Redesigning a nanobody against a bacterial DUF1287 protein

The target is a bacterial DUF1287 domain-containing protein.

Target sequence: MCGTASLTRQLQAQPILNMQPGDVLIRGGFPGHAVIVMDMAENAAGEKIYLLAQSYMPAQDIHILNNPNNKTMSPWYVLNNQDDIQTPEYFFTKEQLKTW

Starting nanobody, numbered sequentially along the chain: QVQLQESGGGLVQAGGSLRLSCAASGTILSEVPTGWYRQAPGKERELVASILAGGSTFYADSVKGRFTISRDNAKNTVYLQMNSLKPEDTAVYYCAVIIISGSGRYGADYYWGQGTQVTVSS

Nothing here is measured; every structure and effect on binding is a model's prediction.

Q: In the starting binder, L52 rests on target M73 and W76, Y106 lies against target Y56 and P88, and G107 grazes target I64 and N66. Is L52F+Y106V+G107K neutral for predicted binding?

A: No, it is predicted to be very detrimental, and the starting design stays the parent, the best so far. The candidate cannot be placed reliably on the target, so contacts cannot show which replacement is responsible.

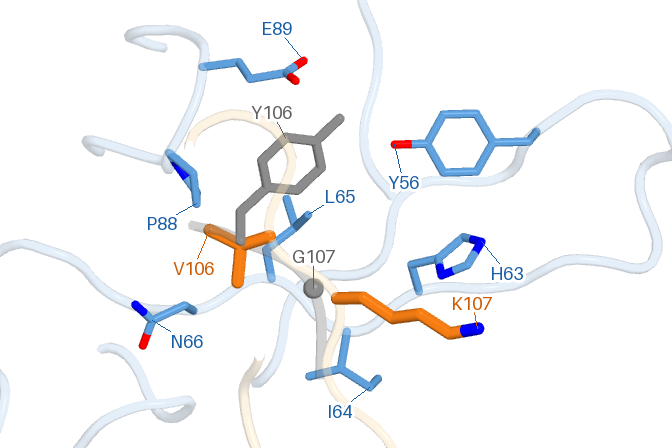
Y106V and G107K near target Y56, N66 and P88, with old side chains gray, new ones orange and target residues blue. Only one of the repeated predictions is pictured each time, with dashes for its possible hydrogen bonds; the text counts only contacts that most of the models share.

Q: Binder F58 covers target A41, E42, N43 and I49, I98 meets target P75, and D109 has no regular partner. With F58V+I98F+D109Y, is the binder predicted to become less sticky?

A: Yes, far less sticky in the model, with no dependable pose. Valine may be too small to cover the ring's patch, though the other replacements could matter too.

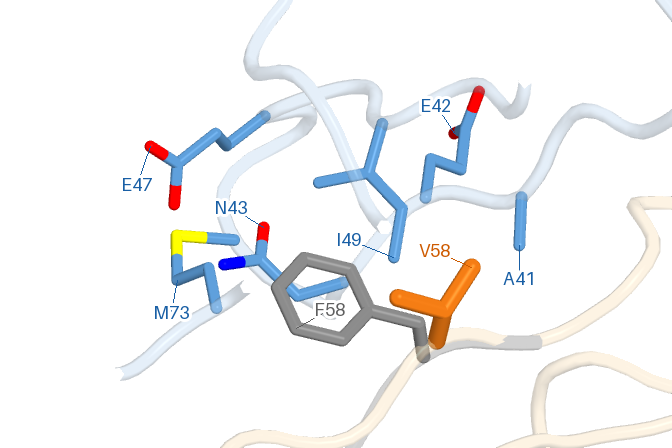
F58V laid onto the parent's pose, near target A41, E42, N43 and I49.

Q: Binder Y110 hydrogen-bonds to target D39 and leans on target I64, which binder G107 also brushes. What consequence does G107Q+Y110R have?

A: Predicted binding becomes weaker, and the pose is uncertain. Arginine might pair with the aspartate, but it may suit the greasy isoleucine poorly.

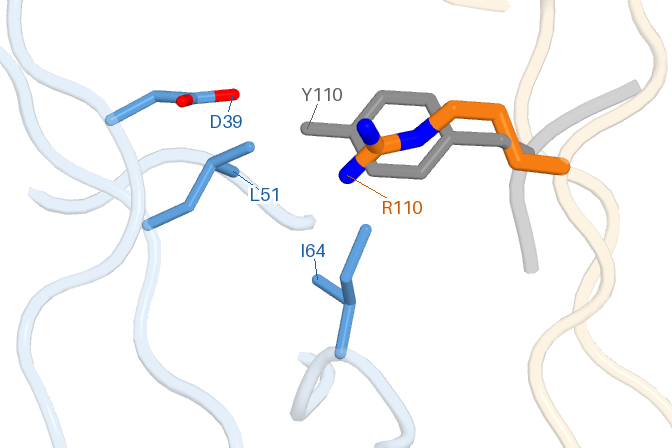
Y110R laid onto the parent's pose, near target D39, L51 and I64.

Q: Binder F58 sits on the patch around target I49, while R105 skims target N66, P88 and E89. Is F58L+R105L a neutral change?

A: No, predicted binding falls sharply, with no trustworthy pose. Both candidates lacking F58 fare badly, suggesting that its flat ring matters, although neither isolates it.

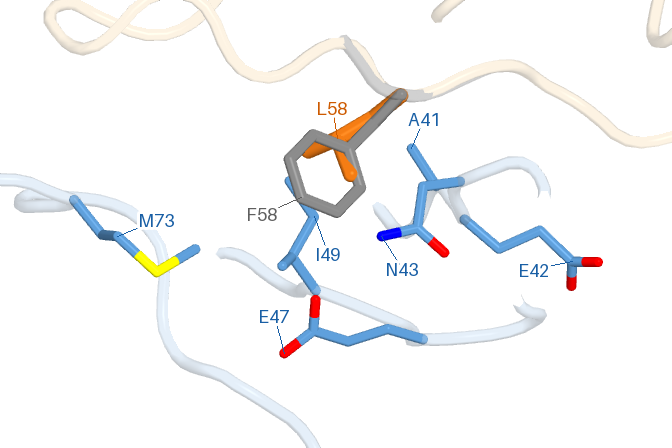
F58L laid onto the parent's pose, near target A41, E42, N43 and I49.

Q: Binder G107 lies lightly against target I64 and N66, and Y110 bridges target D39 and I64. Is G107D+Y110N expected to make the binder less sticky?

A: Yes, much less sticky by prediction, and the model cannot settle on a placement. Short, polar asparagine may fail to reach the tyrosine's partners, but its effect cannot be separated from the aspartate's.

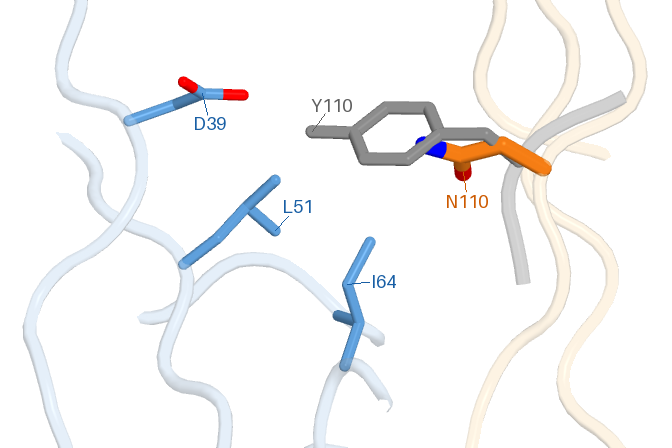
Y110N laid onto the parent's pose, near target D39, L51 and I64.

Q: Binder T57, in CDR2, only brushes target N43, as G107, in CDR3, does target I64 and N66. What does T57E+G107Y do to predicted binding?

A: Predicted binding becomes stronger, and this candidate becomes the parent. Binder Y107 hydrogen-bonds to target Q54, nestles against target Y56, H63 and L65, and makes a backbone hydrogen bond to target N66. Binder A108 also settles onto target I64 and P75, while E57 still just grazes target N43. The tyrosine filling unused space is a plausible explanation, though it is not tested alone.

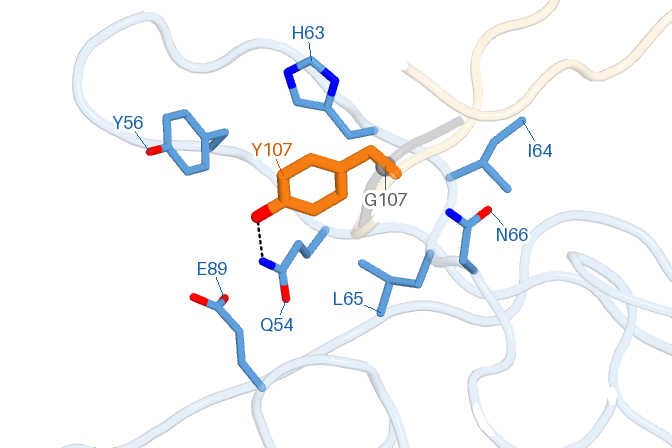
G107Y among target Q54, Y56, H63, L65 and N66.

Q: Binder Y106 now shares a backbone hydrogen bond with target N66 and lies on target P88 and E89. Binder Y107 sits by target H63 and L65, and F58 by target I49. Is F58K+Y106Q+Y107V neutral?

A: No, it is computed to be highly detrimental, leaving no reliable pose. Removing these aromatic rings together probably strips away too much contact surface.

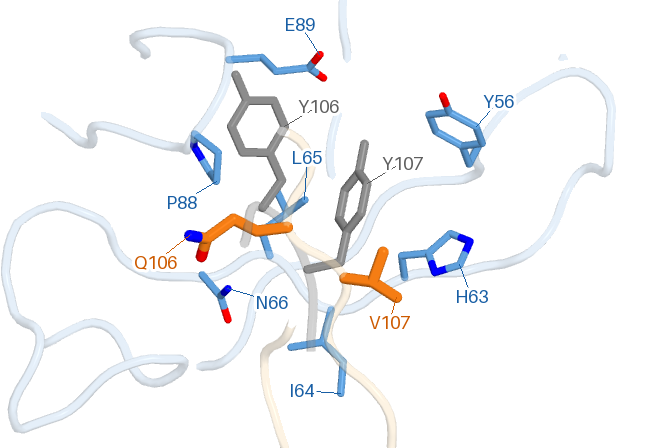
Y106Q and Y107V laid onto the parent's pose, near target H63, L65, N66 and P88.

Q: Binder S50 skims target W76, Y59 pairs backbones with target E42, and Y106 does so with target N66. With S50Y+Y59P+Y106F, does predicted stickiness drop?

A: Yes, predicted stickiness drops steeply, and the placement is unresolved. Proline has no backbone NH and restricts the chain, so it may disrupt the pairing with target E42. A tyrosine at binder position 50 could also crowd target W76.

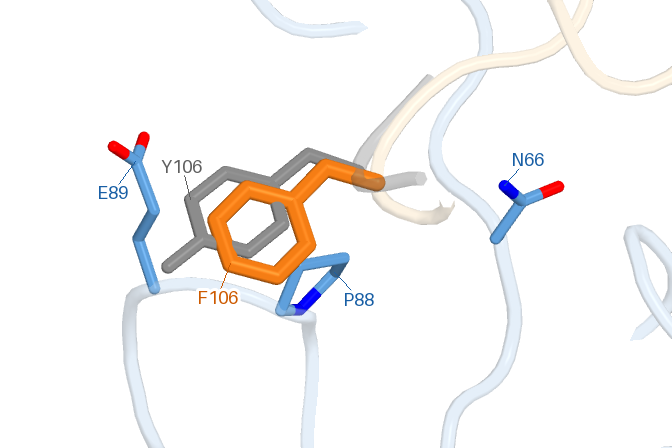
Y106F beside target N66, P88 and E89.

Q: Binder Y110 still hydrogen-bonds to target D39 and touches target I64. What consequence does Y110Q have alone?

A: Predicted binding becomes much weaker, with no convincing pose. This parent appears to depend on the tyrosine, whether for its hydrogen bond, its nonpolar bulk or both.

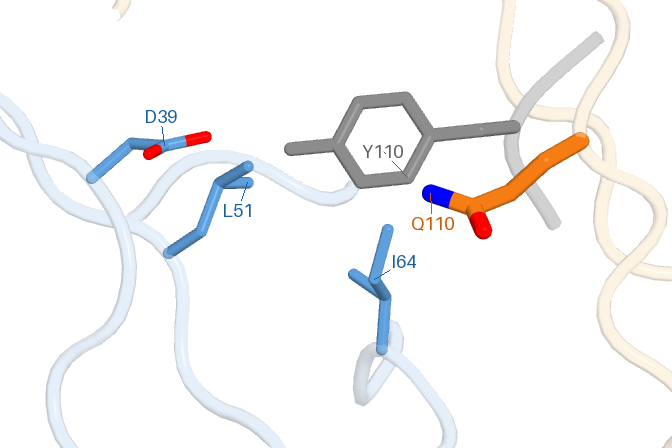
Y110Q laid onto the parent's pose, near target D39, L51 and I64.

Q: Binder I100, in CDR3, presses against target N66. Is I100D neutral as far as predicted binding goes?

A: No, it is predicted to be highly beneficial, and it joins the parent. Binder D100 hardly reaches target N66, so the contacts do not explain the gain. Aspartate may suit this polar spot better, or favor a useful loop shape.

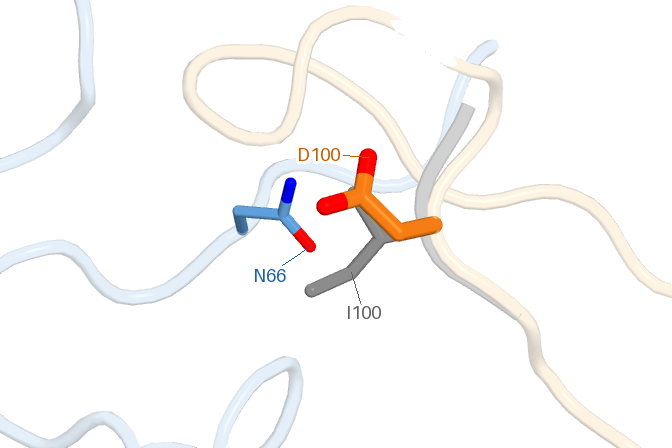
I100D beside target N66.

Q: In this parent, binder Y110 again spans target D39 and I64. Is Y110I predicted to make the binder less sticky?

A: No, it is about equally sticky in the model, and the parent stays. Binder I110 keeps the contact with target I64 but loses the hydrogen bond. Binder I98 now reaches target I64 too, and R105 gains a backbone hydrogen bond to target N66. The bond from position 110 to target D39 seems dispensable here, perhaps because these contacts compensate.

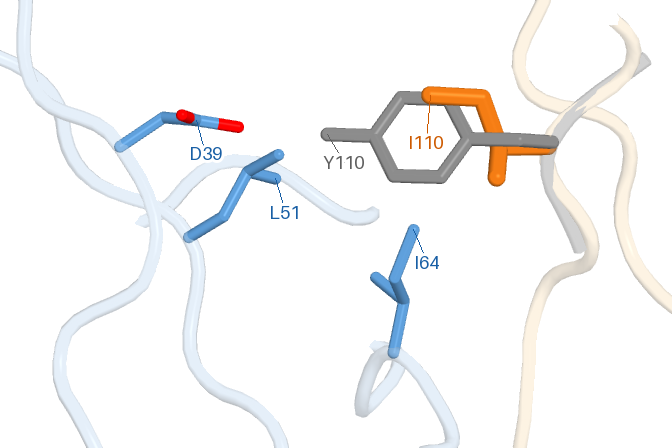
Y110I near target D39, L51 and I64.

Q: Binder R105 grazes target N66 and P88. Binder A108 pairs backbones with target I64 and touches it and target P75, while Y110 contacts target D39 and I64. What follows from R105G+A108S+Y110Q?

A: Predicted binding strengthens, and all three replacements enter the parent. Binder G105 makes a backbone hydrogen bond to target N66, and S108 also hydrogen-bonds to that residue while keeping its backbone pairing. Binder Q110 and I98 both rest on target I64. Y110Q, so costly alone in an earlier parent, may be tolerated because D100 and the new bonds now support the loop.

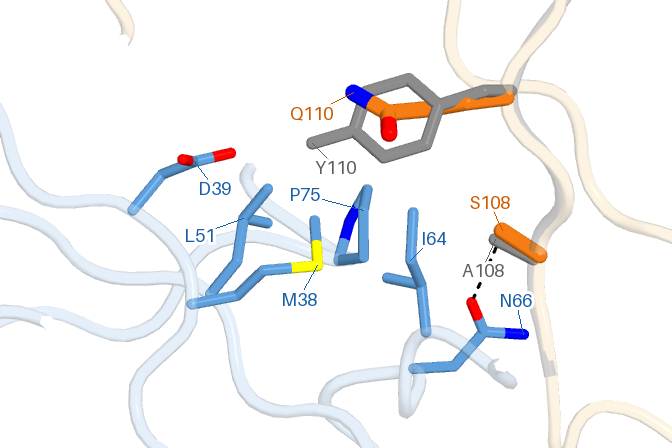
A108S and Y110Q near target D39, I64, N66 and P75.

Q: Binder S108 lies along target I64 and hydrogen-bonds to target N66. Is S108I a neutral change?

A: No, it is very detrimental to predicted binding. Binder I108 keeps the backbone pairing and reaches target P75, but the bond to target N66 disappears, and binder I98 loses touch with target L51 and I64. This position probably needs a small side chain that leaves its neighbors room.

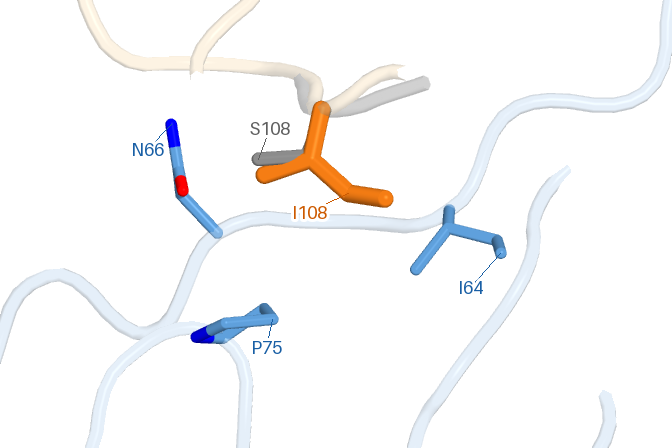
S108I among target I64, N66 and P75.

Q: Binder Y59 and G105 make backbone hydrogen bonds to target E42 and N66 respectively, and I98 sits against target L51, I64 and P75. With Y59R+I98P+G105D, is the binder expected to be less sticky?

A: Yes, far less sticky by prediction, and the pose shifts. Binder R59 and D105 have no stable partners, P98 merely brushes target T93 and Q96, and binder L47 leaves target W76. Proline may distort the base of CDR3, though any of the replacements could contribute.

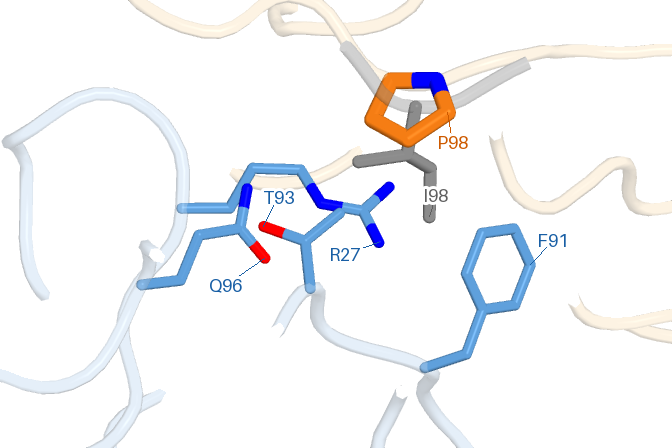
I98P with the parent laid onto the new pose, near target R27, F91, T93 and Q96.

Q: Binder L52 contacts target M73 and W76, E57 skims target N43, and Y106 covers target P88 and E89. What consequence does L52Y+E57N+Y106T have?

A: Computed binding becomes much weaker. Binder Y52 gains a hydrogen bond to target W76 and reaches target I49, but binder P33 loses target W76 and F58 trades target A41 for M73. Binder T106 no longer reaches target E89, while N57 changes little. The larger residue at 52 may displace its neighbors, and threonine may be too short.

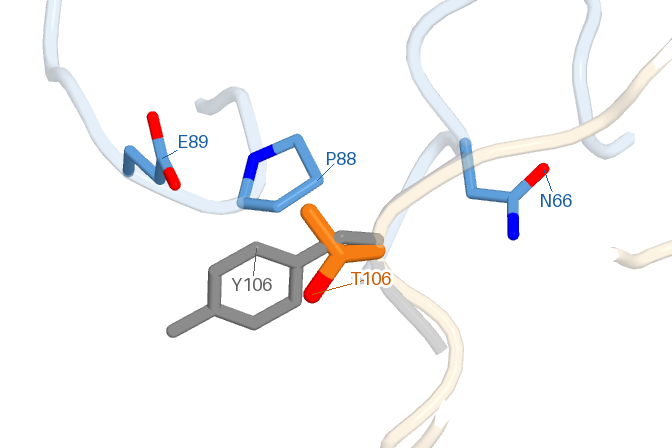
Y106T beside target N66, P88 and E89.

Q: Binder G105 and Y106 both make backbone hydrogen bonds to target N66, with the tyrosine resting on target P88 and E89. Is G105V+Y106R neutral?

A: Yes, it is predicted to be roughly neutral, so the parent stays. Both backbone bonds survive, and binder R106 keeps the tyrosine's contacts while adding a salt bridge to target E89. A long side chain can apparently stand in for the ring, though the added charge pair brings no evident net gain.

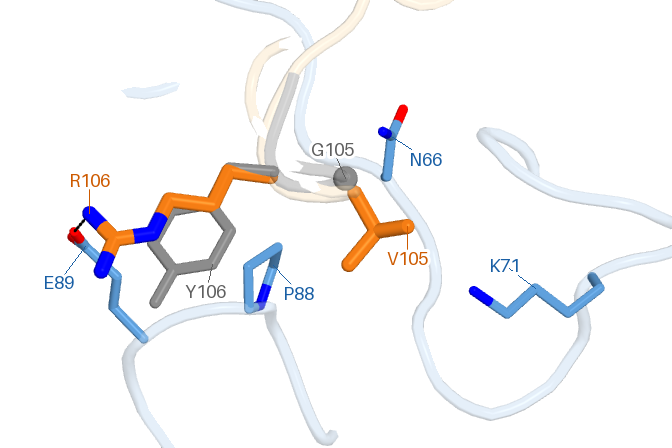
Y106R and G105V near target N66, K71, P88 and E89.

Q: Binder P33, in CDR1, rests on target W76, D100 grazes target N66, and Y106 lies over target P88 and E89. Is P33W+D100E+Y106F predicted to make the binder less sticky?

A: Yes, less sticky in the model. Binder W33 and F106 keep their partners and E100 gains a hydrogen bond to target N66, but binder L52 loses target W76. The bulky new tryptophan may crowd it out, although no replacement is isolated here.

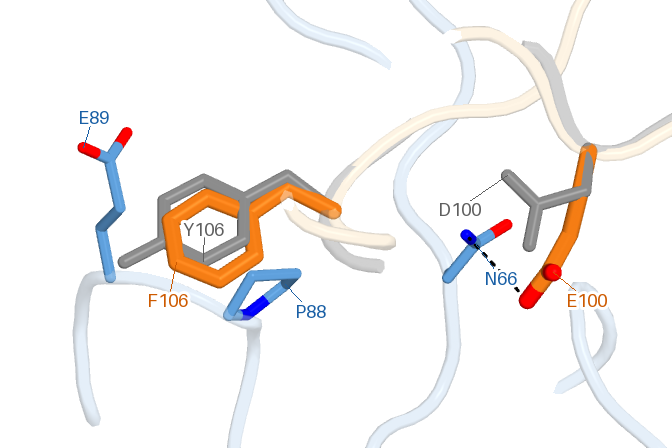
Y106F and D100E near target N66, P88 and E89.

The best design overall carries T57E+I100D+R105G+G107Y+A108S+Y110Q. It is predicted to bind far better than the start, with a confidently modelled interface.

Final sequence: QVQLQESGGGLVQAGGSLRLSCAASGTILSEVPTGWYRQAPGKERELVASILAGGSEFYADSVKGRFTISRDNAKNTVYLQMNSLKPEDTAVYYCAVIIDSGSGGYYSDQYWGQGTQVTVSS

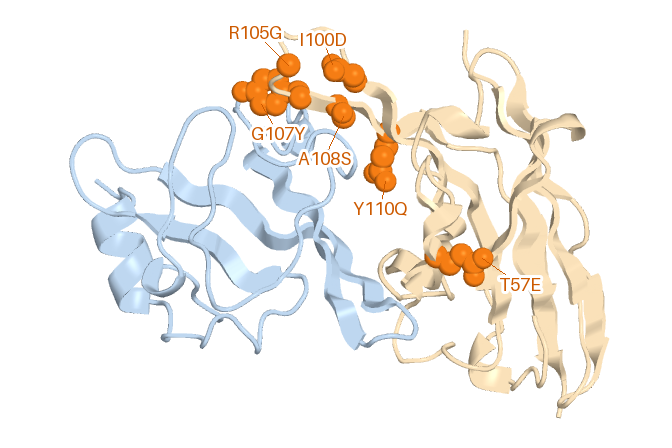
The final complex, with the target pale blue, the binder pale orange and side chains that differ from the start as orange spheres.

The predictions favor a CDR3 that runs along target H63 to N66, held by backbone hydrogen bonds from binder positions 105 to 108. On the binder, they favor tyrosine at 107 to cover target H63 and L65 and bond to target Q54 and E89, a small residue such as serine at 108, and aspartate over isoleucine at 100. Position 106 appears to accept tyrosine or arginine against target P88 and E89. Position 110 touches target I64 as tyrosine, isoleucine or glutamine, but glutamine succeeds only alongside other CDR3 changes.

The predictions also favor keeping the binder's nonpolar contacts: F58 by target I49, I98 by target L51, I64 and P75, and P33, L47 and L52 around target W76. They argue against bulk at binder position 108. More tentatively, since these replacements come in combinations, they discourage losing the ring at 58, placing proline at 59 or 98, and crowding target W76 with larger aromatic side chains.